Fitting a minibinder to phosphoenolpyruvate--glycerone phosphotransferase

How does a small protein cover a patch of nonpolar side chains bordered by glutamates? Burying nonpolar surface is favorable, but taking water away from a nearby charge has a cost. That was the problem posed to an 84-residue helical minibinder by this site on phosphoenolpyruvate--glycerone phosphotransferase from Fusobacteriaceae. All structures and binding effects described here were computed, not measured.

The target sequence was: MIGLIIVSHNRNLGEEIINLTSEMKSYPFKVVNGSGTSGDYYGTEPNIILEAIKEADEGDGAVILCDLGSAVMNAQMSLEFLEPEQQDKIVIADAPIVEGALVAMSANCPGISIGELVEEIEESRSFSKLE

The starting binder was: MSPAVEAAIRFLRIALRAGDEDYLEFARYAFHLIGVMEIRRLRRRGGSEEDRRFIRKLEEAIRRIRRAGITREEIERAIEELLR

The two are predicted to dock like this:
Amino acid sequence: MIGLIIVSHNRNLGEEIINLTSEMKSYPFKVVNGSGTSGDYYGTEPNIILEAIKEADEGDGAVILCDLGSAVMNAQMSLEFLEPEQQDKIVIADAPIVEGALVAMSANCPGISIGELVEEIEESRSFSKLE
Amino acid sequence: MSPAVEAAIRFLRIALRAGDEDYLEFARYAFHLIGVMEIRRLRRRGGSEEDRRFIRKLEEAIRRIRRAGITREEIERAIEELLR
């Protein structure tokens, strides 16, 4: 199963995003909170994200969802510390973090490729809250 | 019916039983999002007659379930009609 990693600028926010969206899980898979910093301030840390990747990837890779662009930068930096063959299995999805997580939870299934899962997640970018 | 739509329906049913109105509102939102994603996917794959019929049923369910002030009873009915 492909893993999911939530990377928000606040650890508690990341946890609550996971809590809110986890009921949509169709199949068991790793969902890991890679959010926050080691201190009492907002942000993200590449080392925290790296450990979340290692926990989430059970051999089929993982998808990362970020709340802000600086989280994307830190997630990209964390990938450089992975073994090359694992790097190719980790994808940062370009999607809103809550909607992307709802899609990831519900669409992830045995046999889905990471490319297919990321494509589904990224379709959430065009979902209109106002329609 | 896709696993994603099944999960959204399951979540709606859990939220209906929980009695928490904010939780139910989130489950309704999840159904709307996942339903729209499913309709888009079905339309892209070339639209068999079976797919077009399901799209119409899913569109109707989305319209009903997203309405402001919808009752729990009407949400249950919308789910039942979608599953027929």

The binder's first helix lay against target E23, M24 and S106. Its second crossed target L20, L102, V103 and F127 and reached toward E123. Each variant was made from the working design, the best one up to that point.

Upon the substitutions A4->S and R10->D in the first helix, the complex was predicted to form less readily. Serine kept alanine's contact with target S106 and added a hydrogen bond to its backbone. Aspartate, however, lost arginine's hydrogen bonds to the backbone of target E23 and K25, which may have outweighed that gain.

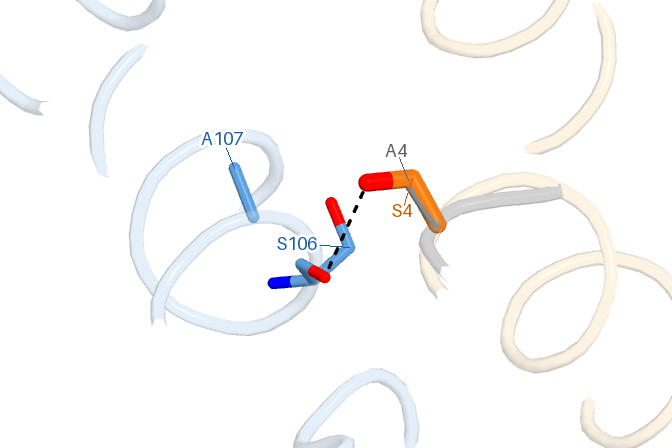
A4->S beside target S106 and A107, with the old side chain gray, the new one orange and target residues blue. In every panel, a dashed line is a polar contact in that particular model; the text goes by what most predictions agree on, which may be fewer bonds.

The pair A7->I and R41->V fell far short of the working design in predicted binding. Binder A7 had rested on target M24, while R41 had grazed target E120. The variant could not be placed reliably, so crowding by isoleucine remained only a guess.

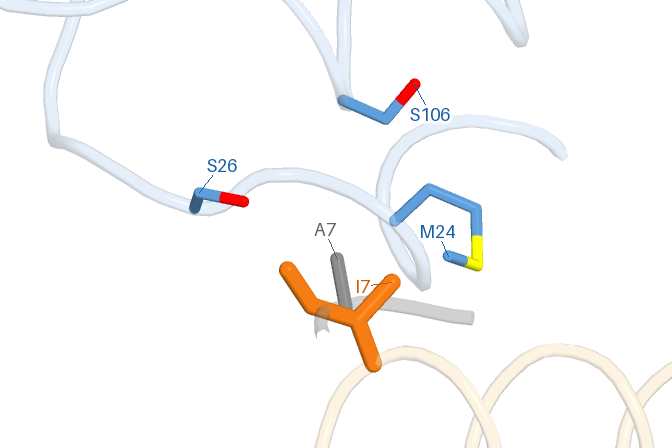
A7->I near target M24, S26 and S106.

When given I14->K and I34->D, the binder was predicted to bind about as strongly, and neither substitution was kept. Lysine turned a packing contact with target E23 into a salt bridge. Aspartate, in the second helix, still touched target M24 but exchanged contact with V103 for a hydrogen bond to S106. Polar gains may have balanced lost packing.

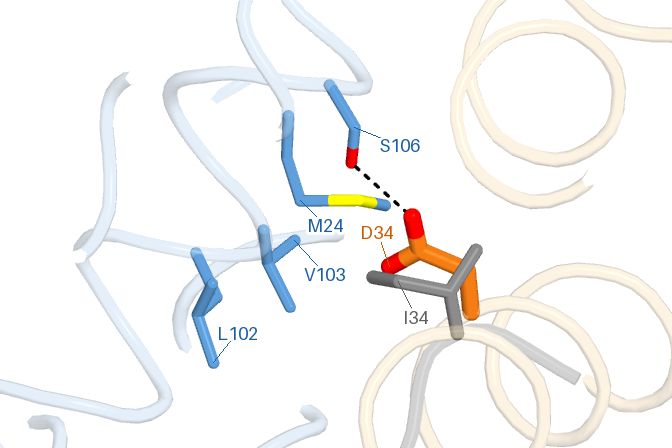
I34->D among target M24, L102, V103 and S106.

P3->V with A4->S was expected to improve binding, and this variant became the working design. Valine gave up proline's backbone hydrogen bond to target S26 and only brushed the surface, while serine again bonded to the backbone of target S106. Since A4->S had also appeared in a losing pair, its partner evidently mattered.

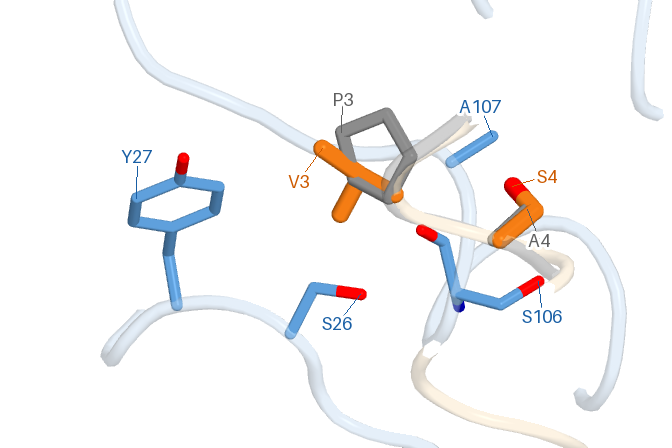
P3->V and A4->S beside target S26, Y27, S106 and A107.

The next change was A8->F with A30->F, and the modelled hold on the target was far looser. Both alanines had lain against target M24, with binder A30 also meeting target L102. No dependable complex emerged, plausibly because aromatic rings could not fit spaces occupied by methyl groups.

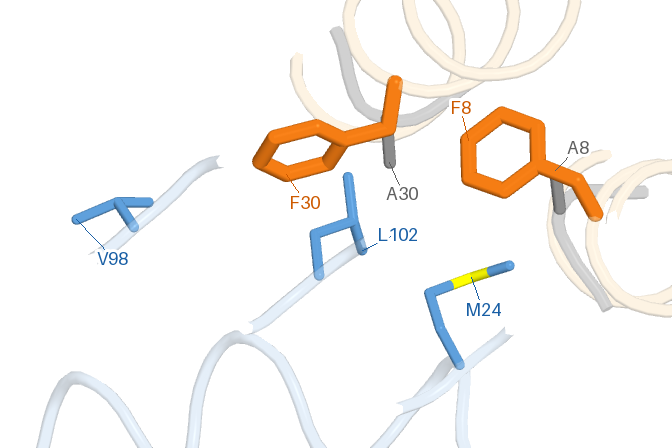
A8->F and A30->F near target M24, V98 and L102.

For I14->R with Y23->R, the computed verdict was little change, and the working design stayed. Both arginines formed salt bridges with target E23, which isoleucine had contacted and tyrosine had skimmed. Binder R14 also bonded to that glutamate's backbone, but binder R10 lost its bonds to the target backbone, perhaps cancelling the benefit.

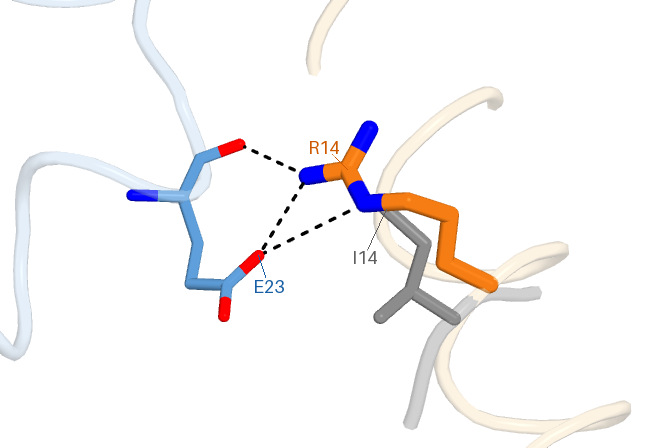
I14->R beside target E23.

With Y23->Q and F26->W in the second helix, the predicted complex formed far less readily. Glutamine found no lasting partner. Tryptophan kept phenylalanine's contacts with target L20 and L102 and bonded to the L20 backbone, but lost target V98. Binder A8 and I14 also lost their packing, suggesting that the larger ring may have disturbed the neighboring helix.

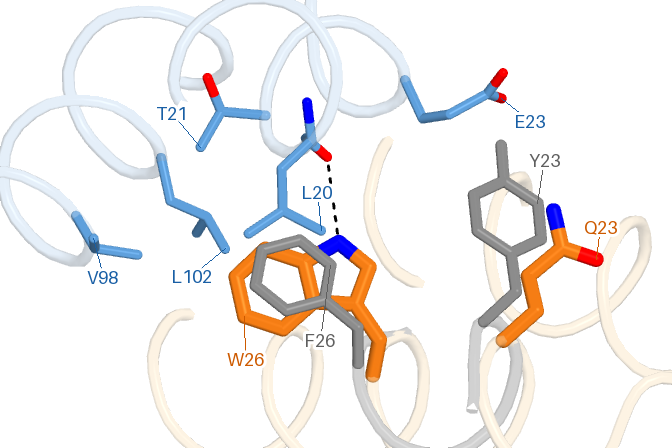
Y23->Q and F26->W near target L20, E23, V98 and L102.

The combination of V3->M and A30->I greatly underperformed the working design in the predictions. With no trustworthy placement, there were no new contacts to interpret. Still, both enlargements of binder A30 had now accompanied large losses, hinting at little room against target M24 and L102.

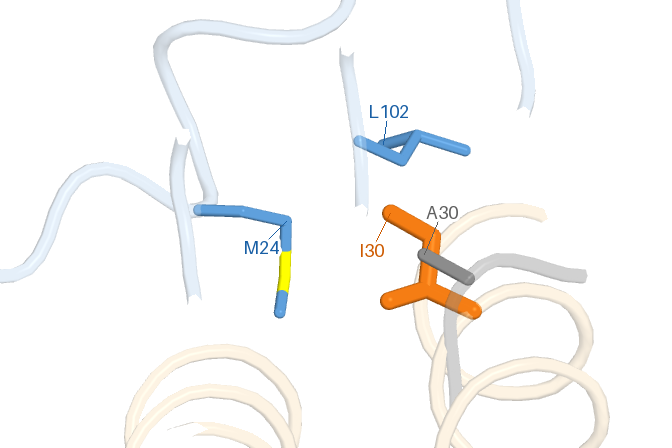
A30->I beside target M24 and L102.

Edited by M37->A and R41->N, the binder was expected to bind much less strongly. These second-helix residues had touched target E123 and, lightly, E120. Shortening both may have removed support along that acidic edge, although the bound arrangement was too uncertain to tell.

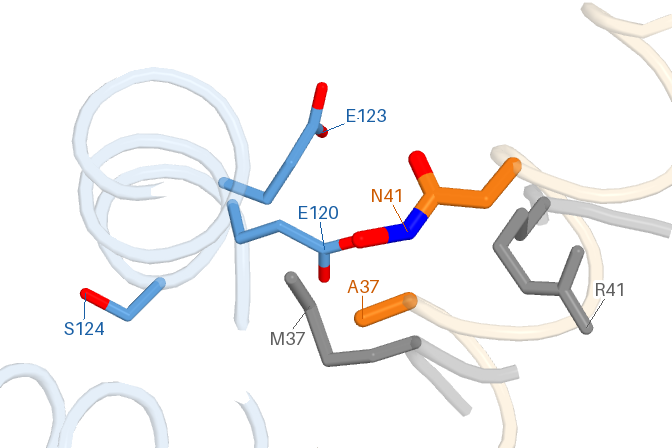
M37->A and R41->N near target E120, E123 and S124.

L33->Y with R44->A was predicted to weaken binding greatly. Leucine had nestled among target E99, L102 and F127, and arginine had formed a salt bridge with target E123. No reliable complex was obtained; a bulky ring in the center, the missing charge, or both could have been responsible.

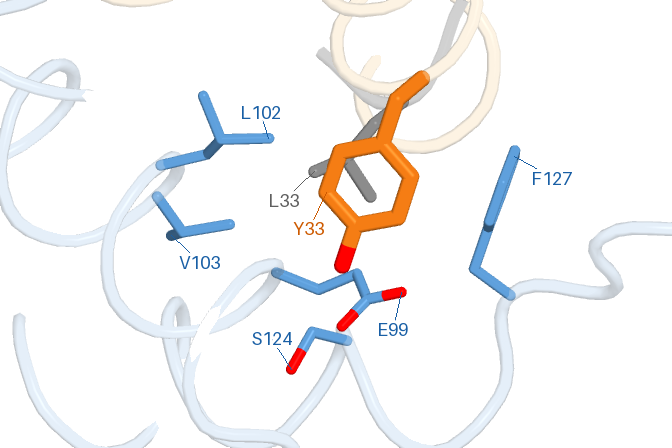
L33->Y among target E99, L102, V103, S124 and F127.

Then came H32->K with L83->E, which left the modelled hold about the same and was not carried forward. Lysine lay against target F127, as histidine had, and also reached the backbone of target E131 with a hydrogen bond. Binder position 83, in the fourth helix, made no stable target contact before or after.

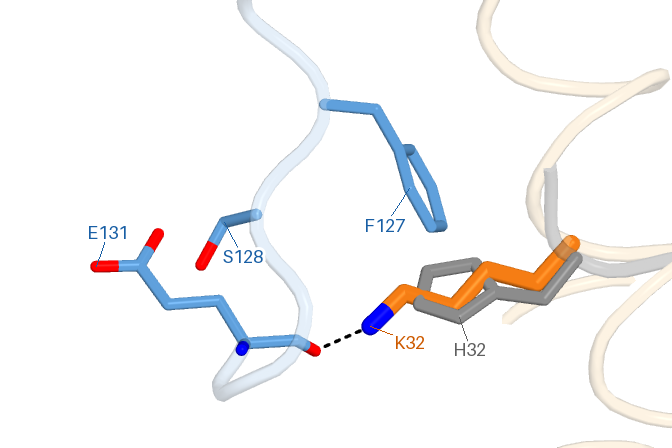
H32->K beside target F127, S128 and E131.

The V3->L and M37->K variant was judged detrimental to predicted binding. Leucine settled on target S26 and Y27, which valine had only brushed. Lysine replaced methionine's packing against target E123 with salt bridges to E120 and E123 and a contact with target V103. These apparent gains did not explain the decline.

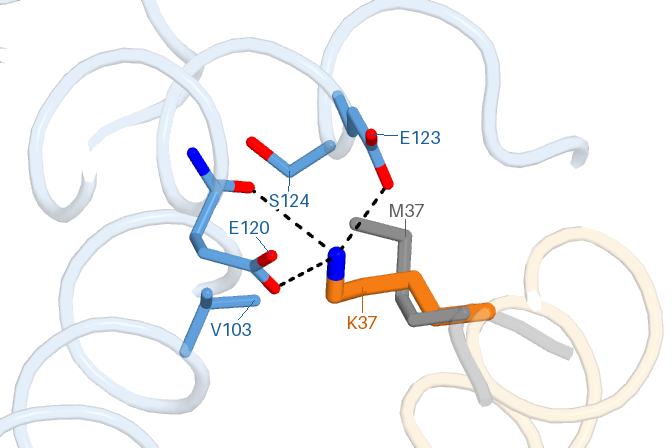
M37->K among target V103, E120, E123 and S124.

Upon E6->R and H32->K, the complex was predicted to form more readily, and both entered the working design. Lysine again kept target F127 and bonded to the E131 backbone, while binder S4 gained hydrogen bonds to target S106 and A107. Binder position 6, in the first helix, had no steady partner either way. Because H32->K with L83->E had changed little, a more positive binder may have suited this acidic site.

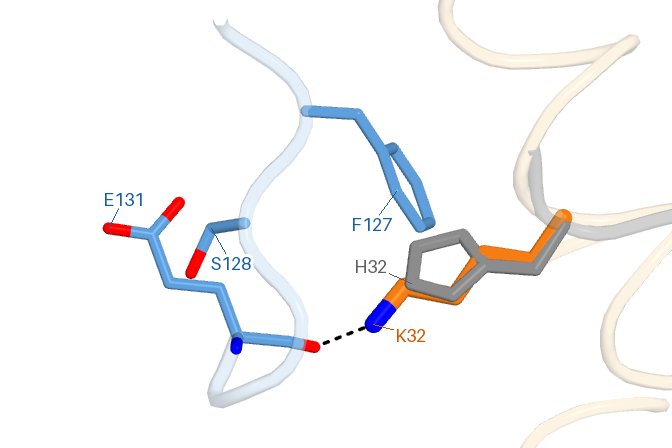
H32->K near target F127, S128 and E131.

The substitutions S4->E and L33->K stood far below the working design in computed binding. Glutamate lost serine's hydrogen bonds and brought a negative charge near target E120. Lysine kept target F127 and bonded to the S128 backbone, but abandoned leucine's contacts with target E99, L102 and V103. Repulsion and lost nonpolar packing were both plausible causes.

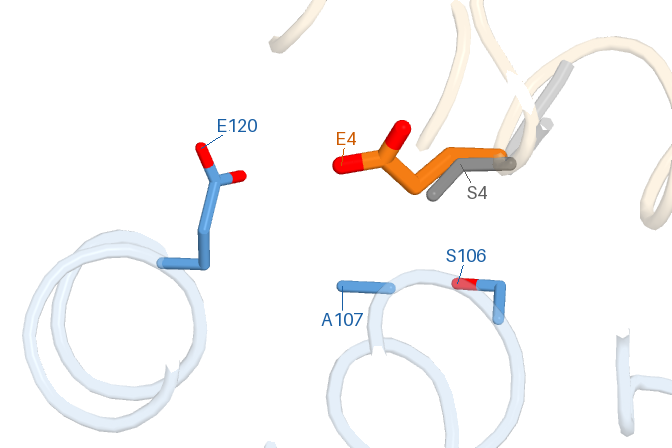
S4->E near target S106, A107 and E120.

When edited by I14->R and I70->V, the binder was predicted to bind more strongly, and it became the working design. Arginine replaced simple packing against target E23 with a salt bridge and a hydrogen bond to its backbone. Binder position 70, in a loop, had no lasting target contact in either form. Binder V3 gained packing against target A107 and C109, while binder S4 lost its hydrogen bonds. Arginine may have done better without a competing arginine at binder position 23, but its effect was never isolated.

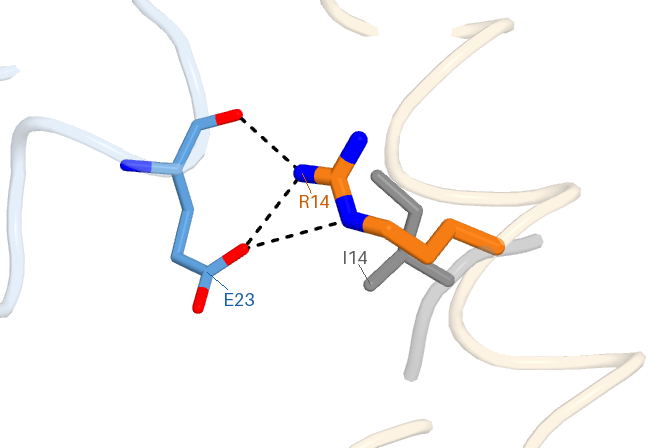
I14->R next to target E23.

V3->M with I34->N was expected to weaken binding sharply. Methionine kept target Y27 but lost A107 and C109. Asparagine stayed on target M24 and traded target V103 for a hydrogen bond to S106. Aspartate had made the same trade in a roughly neutral variant, so polarity at binder position 34 could not simply be blamed.

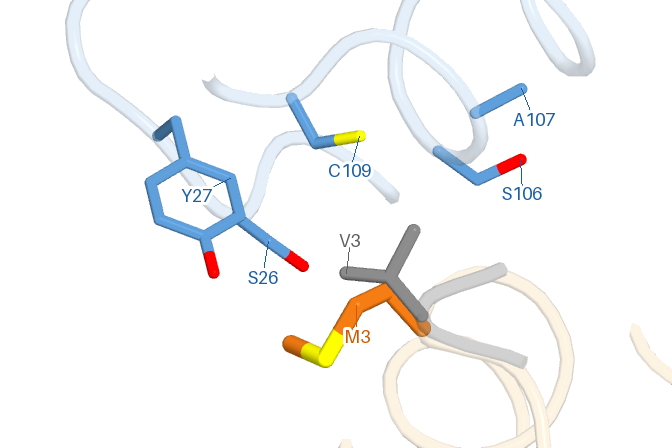
V3->M near target S26, Y27, S106, A107 and C109.

The best design overall carried P3->V, A4->S, E6->R, I14->R, H32->K and I70->V, and its predicted binding was far better than that of the start.

Its sequence was: MSVSVRAAIRFLRRALRAGDEDYLEFARYAFKLIGVMEIRRLRRRGGSEEDRRFIRKLEEAIRRIRRAGVTREEIERAIEELLR

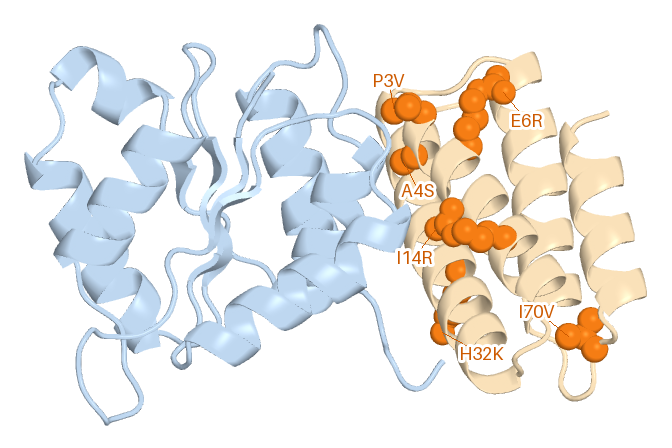
The whole final complex, with the target pale blue, the binder pale orange and side chains that differ from the start as orange spheres.

The predictions favored a nonpolar center, with binder F11, F26, L33, I34, V36 and M37 covering target L20, M24, L102, V103 and F127, and small residues at binder positions 4, 7, 8 and 30. Valine at binder position 3 fitted against target Y27, A107 and C109. Around the edge they favored long, basic side chains: binder R14, R41 and R44 paired with target E23, E120 and E123, while binder K32, R40 and R66 bonded to the target backbone. Binder Y29 added a hydrogen bond to target E99.

Because the substitutions came in pairs, the cautions remained inferences. The predictions argued against enlarging the close-fitting alanines or binder F26, replacing binder L33 or M37, and placing acids at binder positions 4 or 10. An extra salt bridge or hydrogen bond did not by itself ensure better predicted binding.